# Mutating an antibody Fv against a Parcubacteria GIY-YIG protein

The target is a GIY-YIG domain-containing protein from the Parcubacteria group, possibly one domain of a longer chain. The site is a mostly helical surface near its C-terminus, mixing basic, aromatic and small side chains.

Target sequence: MTKYFVYVLCNFERFYVGFTTNINRRLKEHGKAKLSHRNKNFSPVLIEIFFNKTDAKRRENYLKSFKGRATLKAMLRETLKEKEPS

Starting Fv: VH: EVQLVESGGGLVQPGGSLRLSCAASGFTVSNYFIHWVRQAPGKGLEWVAYINLDVNDIYYADSVKGRFTISADTSKNTAYLQMNSLRAEDTAVYYCARDNLWLSPVQPYSVYWGQGTLVTVSS VL: DIQMTQSPSSLSASVGDRVTITCRASQSVEYELAWYQQKPGKAPKLLIYSADILASGVPSRFSGSRSGTDFTLTISSLQPEDFATYYCQQEYKAPLTFGQGTKVEIK

This is the structural model for those sequences.
């Protein structure tokens, strides 16, 4: 059964939403890119697993929308508090 | 049971002000997107503004930006639309609507609408 | 702003007809498009969300589809209660623009 992953990385200010069938490889790729200007300080905060590709792609697209950002803020309220500079 | 009740509509002169209320029951107003949508007599739907206090997100249509202010009072569980510098083209039925956050696949998307309140801007 | 161009502006059809209404976005909205039905004097009613997902309690004769930035609402067999005005709305990016509406009249 193929697994389809929708994952979310976050720094203090922004979300990055991505899609992959190989989450371990993809997270390693983002870990290597952490030192680049583009991906500075992003770390994983949410991984959702789907067993249908269309469902996963729709979720990815939703989470990239303005409502998706609001959804992520509501779901991850405590996680985001931990990431704030004091 | 989710309900939204608009009030505060009426007749006002151009340049005047009105405050519309959207009283909510069955949910906490600050946790959702609350929208104002208007419809001029015989015309189509026009989105006006939204607020979600939980994520501190507010947006206005260009036609009302600078004149209208959307807000919410959590203690009264009510959203508001403060309308200033009213113009004839603001004449419409104003609806408030709750837009559901799509938090999981088992929580279906839904939208709840109030009954609308008429605002007439006329000399 | 994303413009939503809806067509036709009105149509007349008989009970039992297949009715198709289209909506075109001026730029990509992905699947973030809703279809509403509105009867005179009433608030709009959600029919379709996410381009092609039927809202709860909506008859299966209604369906939605997407091809790029083109969206279609289809009523497979028009019923007397389907006499209404239909609106698309993009929900991808504020301002959350509506199409101009399509009035469906029963012959």
């Amino acid at each position: 059964m193929t697994k389809y992953f929708v994952y979310v990385l976050c720094n203090f200010e922004r979300f990055y939403v991505g899609f992959t069938t190989n989450i371990n490889r993809r997270l390693k790729e983002h870990g290597k890119a952490k030192l680049s200007h583009r991906n500075k300080n992003f770390s994983p905060v949410l991984i959702e697993i789907f067993f249908n590709k269309t469902d996963a792609k729709r979720r990815e697209n939703y989470l990239k929308s303005f409502k998706g950002r609001a959804t992520l803020k509501a779901m991850l309220r405590e996680t985001l508090k931990e990431k704030e500079p004091s | 049971e989710v309900q939204l009740v608009e009030s505060g509509g009426g007749l006002v002169q151009p340049g005047g002000s009105l405050r519309l209320s959207c009283a909510a029951s069955g949910f906490t107003v600050s946790n959702y997107f609350i929208h104002w949508v208007r419809q001029a007599p015989g015309k189509g739907l026009e989105w006006v503004a939204y607020i979600n206090l939980d994520v501190n997100d507010i947006y206005y249509a260009d036609s009302v930006k600078g004149r209208f202010t959307i807000s919410a009072d959590t203690s009264k569980n009510t959203a508001y639309l403060q309308m200033n510098s009213l113009r004839a083209e603001d004449t419409a039925v104003y609806y408030c609507a709750r837009d559901n956050l799509w938090l999981s696949p088992v929580q279906p998307y839904s939208v709840y609408w109030g009954q609308g309140t008429l605002v007439t801007v006329s000399s | 702003d994303i413009q939503m161009t809806q067509s036709p502006s009105s149509l007349s059809a008989s009970v039992g007809d297949r009715v198709t209404i289209t909506c075109r976005a001026s730029q990509s909205v992905e699947y973030e498009l809703a279809w509403y039905q509105q009867k005179p004097g009433k608030a709009p009613k959600l029919l379709i969300y996410s381009a092609d997902i039927l809202a709860s309690g909506v008859p299966s004769r209604f369906s939605g589809s997407r091809s790029g930035t083109d969206f279609t609402l289809t009523i497979s067999s028009l019923q007397p209660e389907d006499f209404a005005t239909y609106y698309c709305q993009q929900e991808y990016k504020a301002p959350l623009t509506f199409g101009q509406g399509t009035k469906v009249e029963i012959k």

All structures and binding effects described here come from computation, not experiment. HC and LC denote the antibody's heavy and light chains, each numbered sequentially. Each step mutates the incumbent, the best design so far, and is compared with it.

## Step 1

HC W102P changes CDR-H3 and LC Y92L changes CDR-L3. Neither original residue has assignable contacts, since the starting Fv lacks a reliable pose.

The pair is expected to help and is carried forward. HC P102 makes a backbone hydrogen bond to target T71, while LC L92 rests on target S65 and bonds backbone to backbone with target F66. Smaller side chains may let both loops approach, and proline may stiffen CDR-H3.

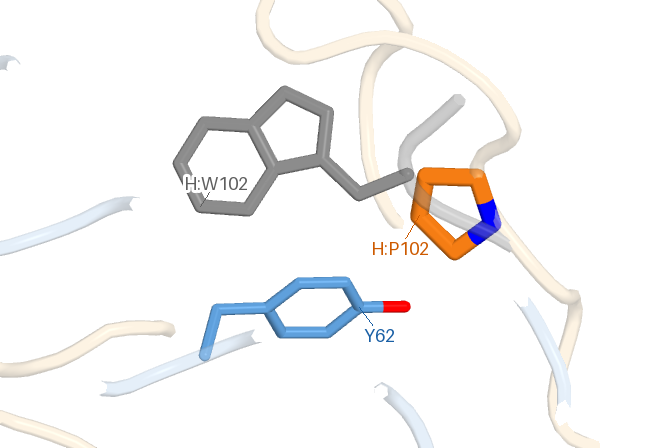
HC W102P near target Y62, with the old side chain gray, the new one orange and the target residue blue. Dashes in these pictures mark polar contacts in a single prediction; the text goes by what most predictions agree on, which may be fewer bonds.

## Step 2

HC Y50R replaces a CDR-H2 ring lying against target F66. LC S50R replaces a CDR-L2 serine that has a backbone hydrogen bond to target R58.

These mutations are expected to hurt badly and are discarded. No credible pose remains, plausibly because they remove aromatic packing and bring positive charge to a basic surface.

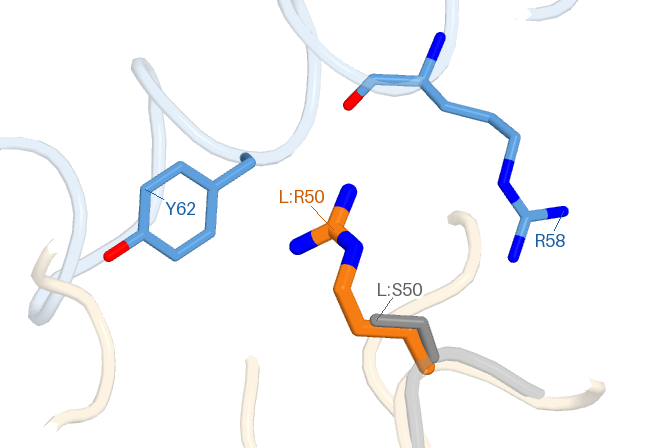
LC S50R overlaid on the earlier pose, with target R58 and Y62.

## Step 3

HC D99T alters a CDR-H3 aspartate that packs and forms a salt bridge with target K67. LC Y31G removes a CDR-L1 ring resting on target R58.

The combination is expected to hurt, so the incumbent stands. The pose becomes uncertain. Threonine cannot balance the lysine's charge and glycine offers no side chain, so either loss could be responsible.

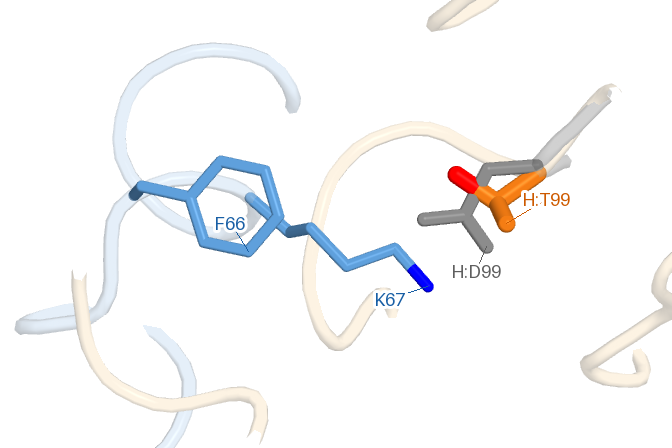
HC D99T overlaid on the earlier pose, with target F66 and K67.

## Step 4

HC D99L and HC Y109F both change CDR-H3 residues that lie against target K67, the aspartate forming a salt bridge and the tyrosine a hydrogen bond.

This variant is expected to hurt binding and is dropped. It has no dependable pose. Neither replacement has a polar group, which suggests that K67 needs more than a hydrophobic surround.

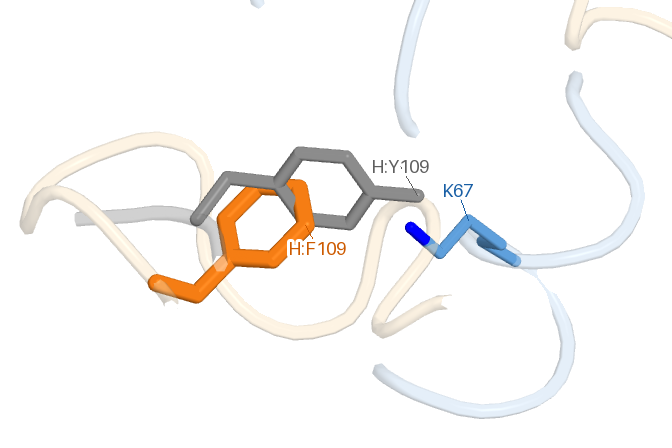
HC Y109F overlaid on the earlier pose, with target K67.

## Step 5

HC D57E lengthens a CDR-H2 residue that grazes target F66. In CDR-L1, LC E30L replaces a glutamate that packs and hydrogen-bonds with target N61, and LC E32Q neutralizes one that brushes target N61, Y62 and S65.

Together they are expected to help, giving a new incumbent. HC E57 forms salt bridges with target R69 and K73, probably through its longer reach. LC L30 packs on target N61 and K64 and LC Q32 on target S65, although LC Y31 loses its packing on target R58. Placement of acidic groups seems to matter more than their number.

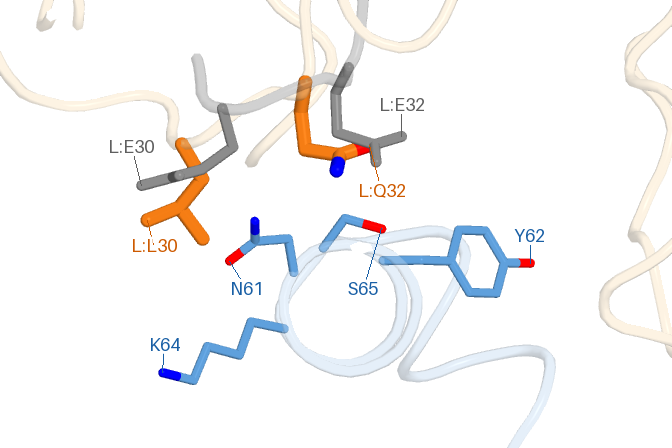
LC E32Q and E30L with target N61, Y62, K64 and S65.

## Step 6

HC D54P replaces a CDR-H2 aspartate joined to target R77 by a salt bridge and a backbone hydrogen bond. LC L92K replaces the leucine that meets target S65 and F66.

Both are rejected, as the pair is expected to hurt severely. No convincing pose is found. Proline may distort CDR-H2, and lysine would add positive charge near target K64.

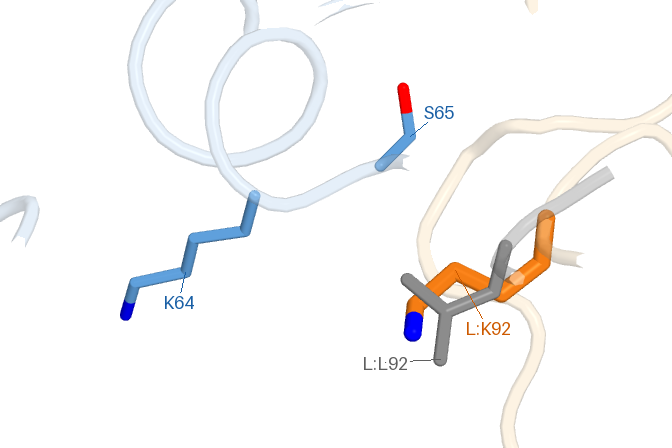
LC L92K with target K64 and S65.

## Step 7

LC Q32Y enlarges a residue resting on target S65, and LC S50W enlarges one that now only skims target R58.

The added bulk is expected to hurt and is not kept. LC Y32 packs on target N61 and S65 and hydrogen-bonds to the backbone of N61 and Y62, but LC W50 finds no lasting partner. Despite some new packing elsewhere, HC P102 loses its bond to target T71 and LC D52 its salt bridge with target R58. Those losses may outweigh the gains.

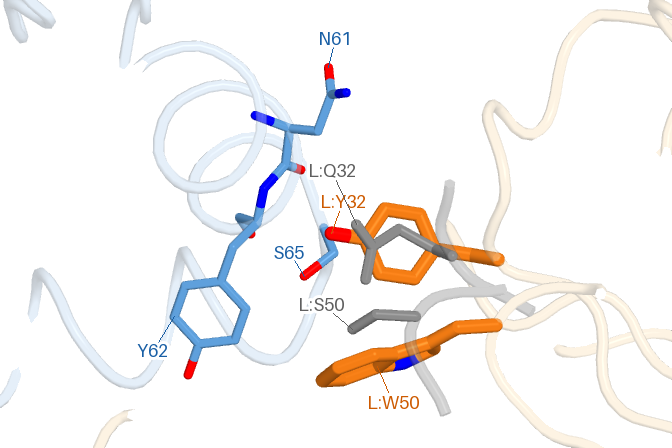
LC Q32Y and S50W with target N61, Y62 and S65.

## Step 8

HC D54S removes the aspartate paired with target R77. LC A94I enlarges a CDR-L3 residue with no consistent contact.

This pair is expected to help and joins the incumbent. HC S54 only grazes R77, while LC I94 reaches target F66. Better hydrophobic cover of that ring may more than repay the lost salt bridge.

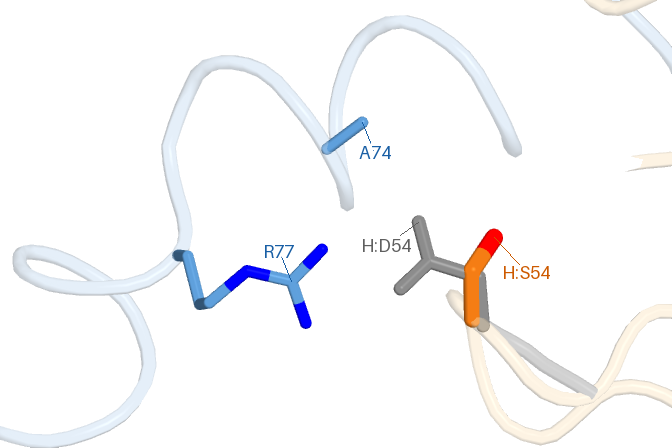
HC D54S with target A74 and R77.

## Step 9

HC F33L replaces a CDR-H1 ring packed against target F66, K67 and A70. HC L101R replaces a CDR-H3 leucine on target A70 and T71.

The mutations are expected to hurt greatly, and the incumbent stays. HC L33 retains only A70, and HC R101 lies on target A70 and A74, close to the like charge of R77. HC Y109 gains a hydrogen bond to target K67, but HC N100 loses its own, and HC V55 leaves both alanines. Lost packing and repulsion are likely causes.

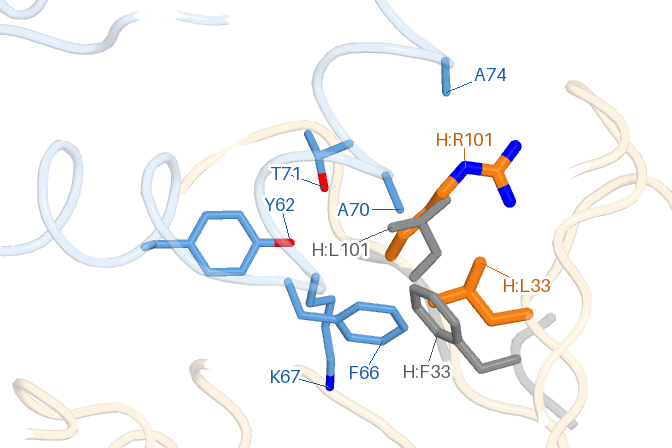
HC L101R and F33L with target Y62, F66, K67, A70, T71 and A74.

## Step 10

HC N31T changes a CDR-H1 residue without stable contacts, and LC Y31S shrinks one that lightly touches target R58 and N61.

Together they are expected to hurt substantially, and neither is retained. The new residues hold no contact and the pose shifts, separating HC P102 and Y109 from target Y62, and HC L103 from target T71. The original contacts explain little, though LC Y31 may support the interface indirectly.

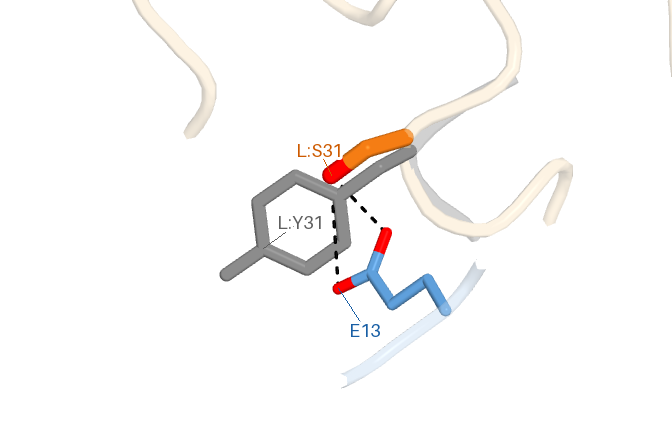
LC Y31S with target E13, the old binder overlaid on the new pose.

## Step 11

HC S104K and V106G in CDR-H3 accompany LC V29I in CDR-L1. None of the original residues touches the target consistently.

The set is expected to help and becomes the incumbent. Only HC K104 reaches the target, brushing R59. However, HC P102 now packs on target Y62, and LC Q32 hydrogen-bonds to the backbone of target N61. The benefit is probably indirect, through loop shape.

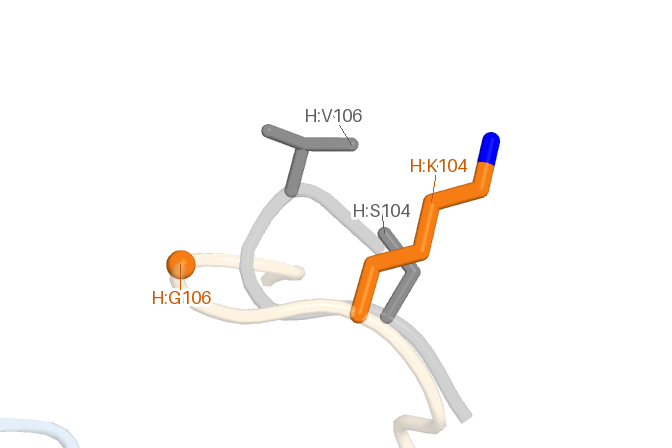
HC S104K and V106G, with no target residue near enough to draw.

## Step 12

HC Y50H puts a smaller ring in place of the tyrosine on target F66. HC S54G removes a serine that now has a backbone hydrogen bond to target R77.

These changes are expected to hurt and are set aside. HC H50 still meets F66, but HC G54 loses R77. Although HC L101 gains packing on target K67, HC H35 loses it on F66 and HC E57 on target K73, suggesting a looser fit around CDR-H2.

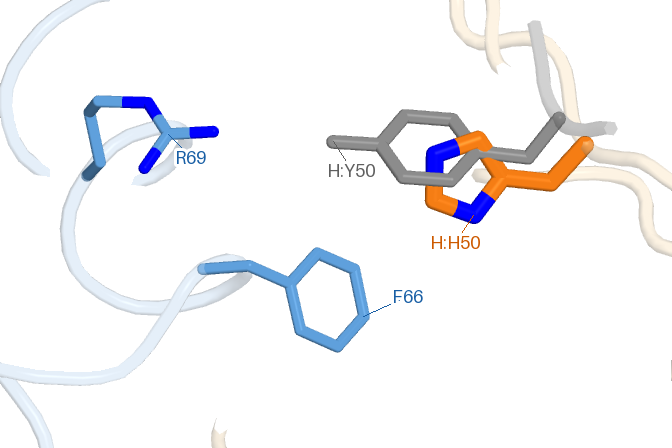
HC Y50H with target F66 and R69.

## Step 13

HC L101R again replaces the leucine on target A70 and T71, now with HC Y109L, which removes a ring lying against target Y62 and K67.

The variant is expected to hurt considerably and is abandoned. Its pose cannot be assigned reliably. As in step 9, arginine may suit this small, largely nonpolar patch poorly, though it is never tested alone.

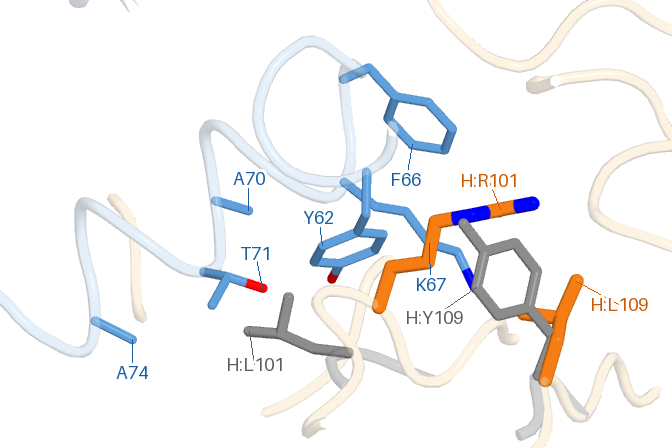
HC L101R and Y109L overlaid on the earlier pose, with target Y62, F66, K67, A70, T71 and A74.

## Step 14

HC Y50K and LC L96Y replace residues packed on target F66. LC L92N replaces the leucine that covers target K64 and S65 and bonds to the F66 backbone.

The trio is expected to hurt heavily, leaving the incumbent unchanged. LC N92 keeps only the backbone bond. HC K50 and LC Y96 scarcely reach F66, and HC F33 and H35 lose it. New contacts, including HC Y59 on F66 and an LC E91 salt bridge with target K67, apparently cannot replace the disrupted pocket.

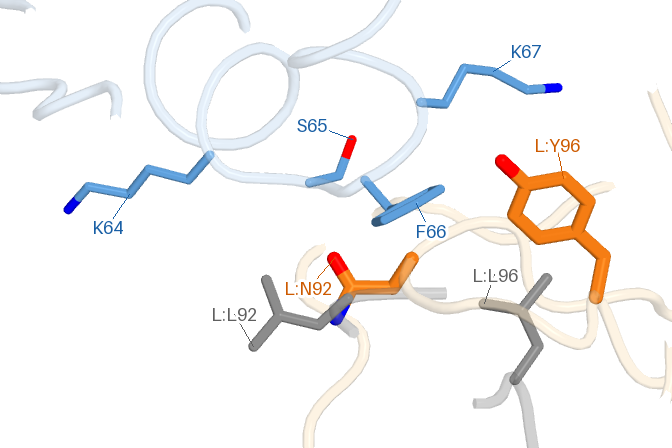
LC L92N and L96Y with target K64, S65, F66 and K67.

## Step 15

HC P102T replaces the proline that packs on target Y62 and makes backbone hydrogen bonds to Y62 and T71. LC E91Y replaces a CDR-L3 glutamate lying against target F66.

This pair is expected to hurt markedly and is not adopted. HC T102 keeps Y62 but loses T71, and LC Y91 packs on target K67 instead of F66. HC Y109 also loses Y62, and HC E57 its packing on target K73. A more flexible CDR-H3 or the loss of an acid near K67 could explain the result.

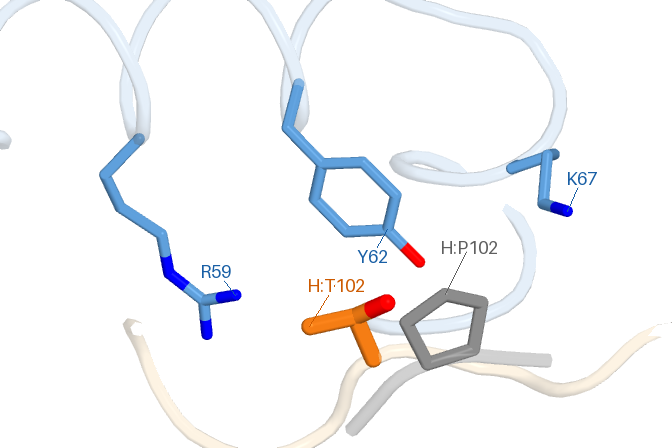
HC P102T with target R59, Y62 and K67.

## Step 16

HC S54T alters the serine bonded to target R77, and HC P105E replaces a CDR-H3 proline on target F50 and R59. LC L92F enlarges the leucine beside target K64, S65 and F66.

The combination is expected to hurt sharply and is discarded. No trustworthy pose survives. Glutamate may disturb the loop and its packing, while phenylalanine, like the starting tyrosine, may be too bulky at LC 92.

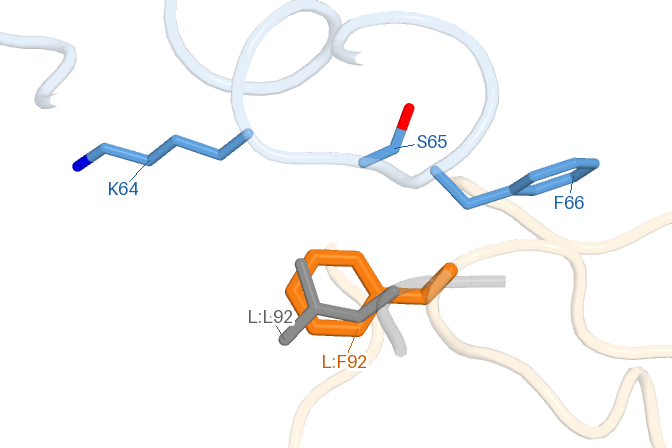
LC L92F with target K64, S65 and F66.

## Final design and target preferences

The best design comes from step 11. It carries HC D54S, D57E, W102P, S104K and V106G, with LC V29I, E30L, E32Q, Y92L and A94I. It is predicted to bind far better than the starting Fv, with moderate confidence in the interface.

Final Fv: VH: EVQLVESGGGLVQPGGSLRLSCAASGFTVSNYFIHWVRQAPGKGLEWVAYINLSVNEIYYADSVKGRFTISADTSKNTAYLQMNSLRAEDTAVYYCARDNLPLKPGQPYSVYWGQGTLVTVSS VL: DIQMTQSPSSLSASVGDRVTITCRASQSILYQLAWYQQKPGKAPKLLIYSADILASGVPSRFSGSRSGTDFTLTISSLQPEDFATYYCQQELKIPLTFGQGTKVEIK

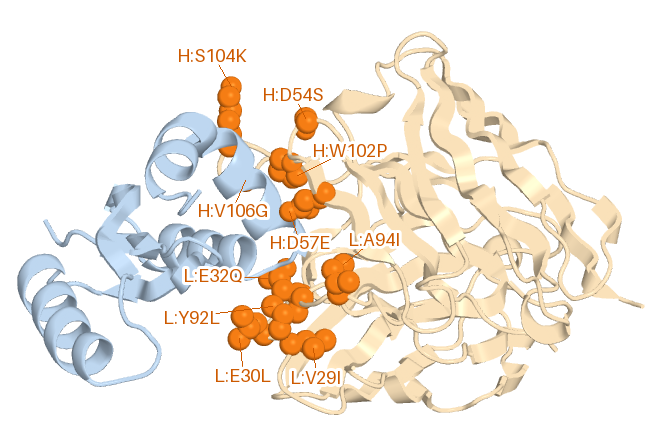
The final complex, with the target pale blue, the binder pale orange and side chains that differ from the start as orange spheres.

Because mutations always come in groups, individual preferences are inferences. The predictions favor enclosing target F66 with rings at HC F33, H35 and Y50, aliphatic side chains at LC I94 and L96, and the stem of LC E91. They favor acids where HC D99 meets target K67 and HC E57 reaches target R69 and K73, while serine suffices at HC 54 beside target R77.

Target A70, T71 and A74 suit the aliphatic HC V55, L101 and L103. Prolines at HC 102 and 105 and the ring of HC Y109 cover target Y62, F50 and R59. Along target N61, K64 and S65, the predictions favor LC L30, Q32 and L92.

They disfavor positive charge at HC 50, HC 101, LC 50 and LC 92, bulky rings at LC 92, shrinking LC Y31, and stripping polar partners from target K67.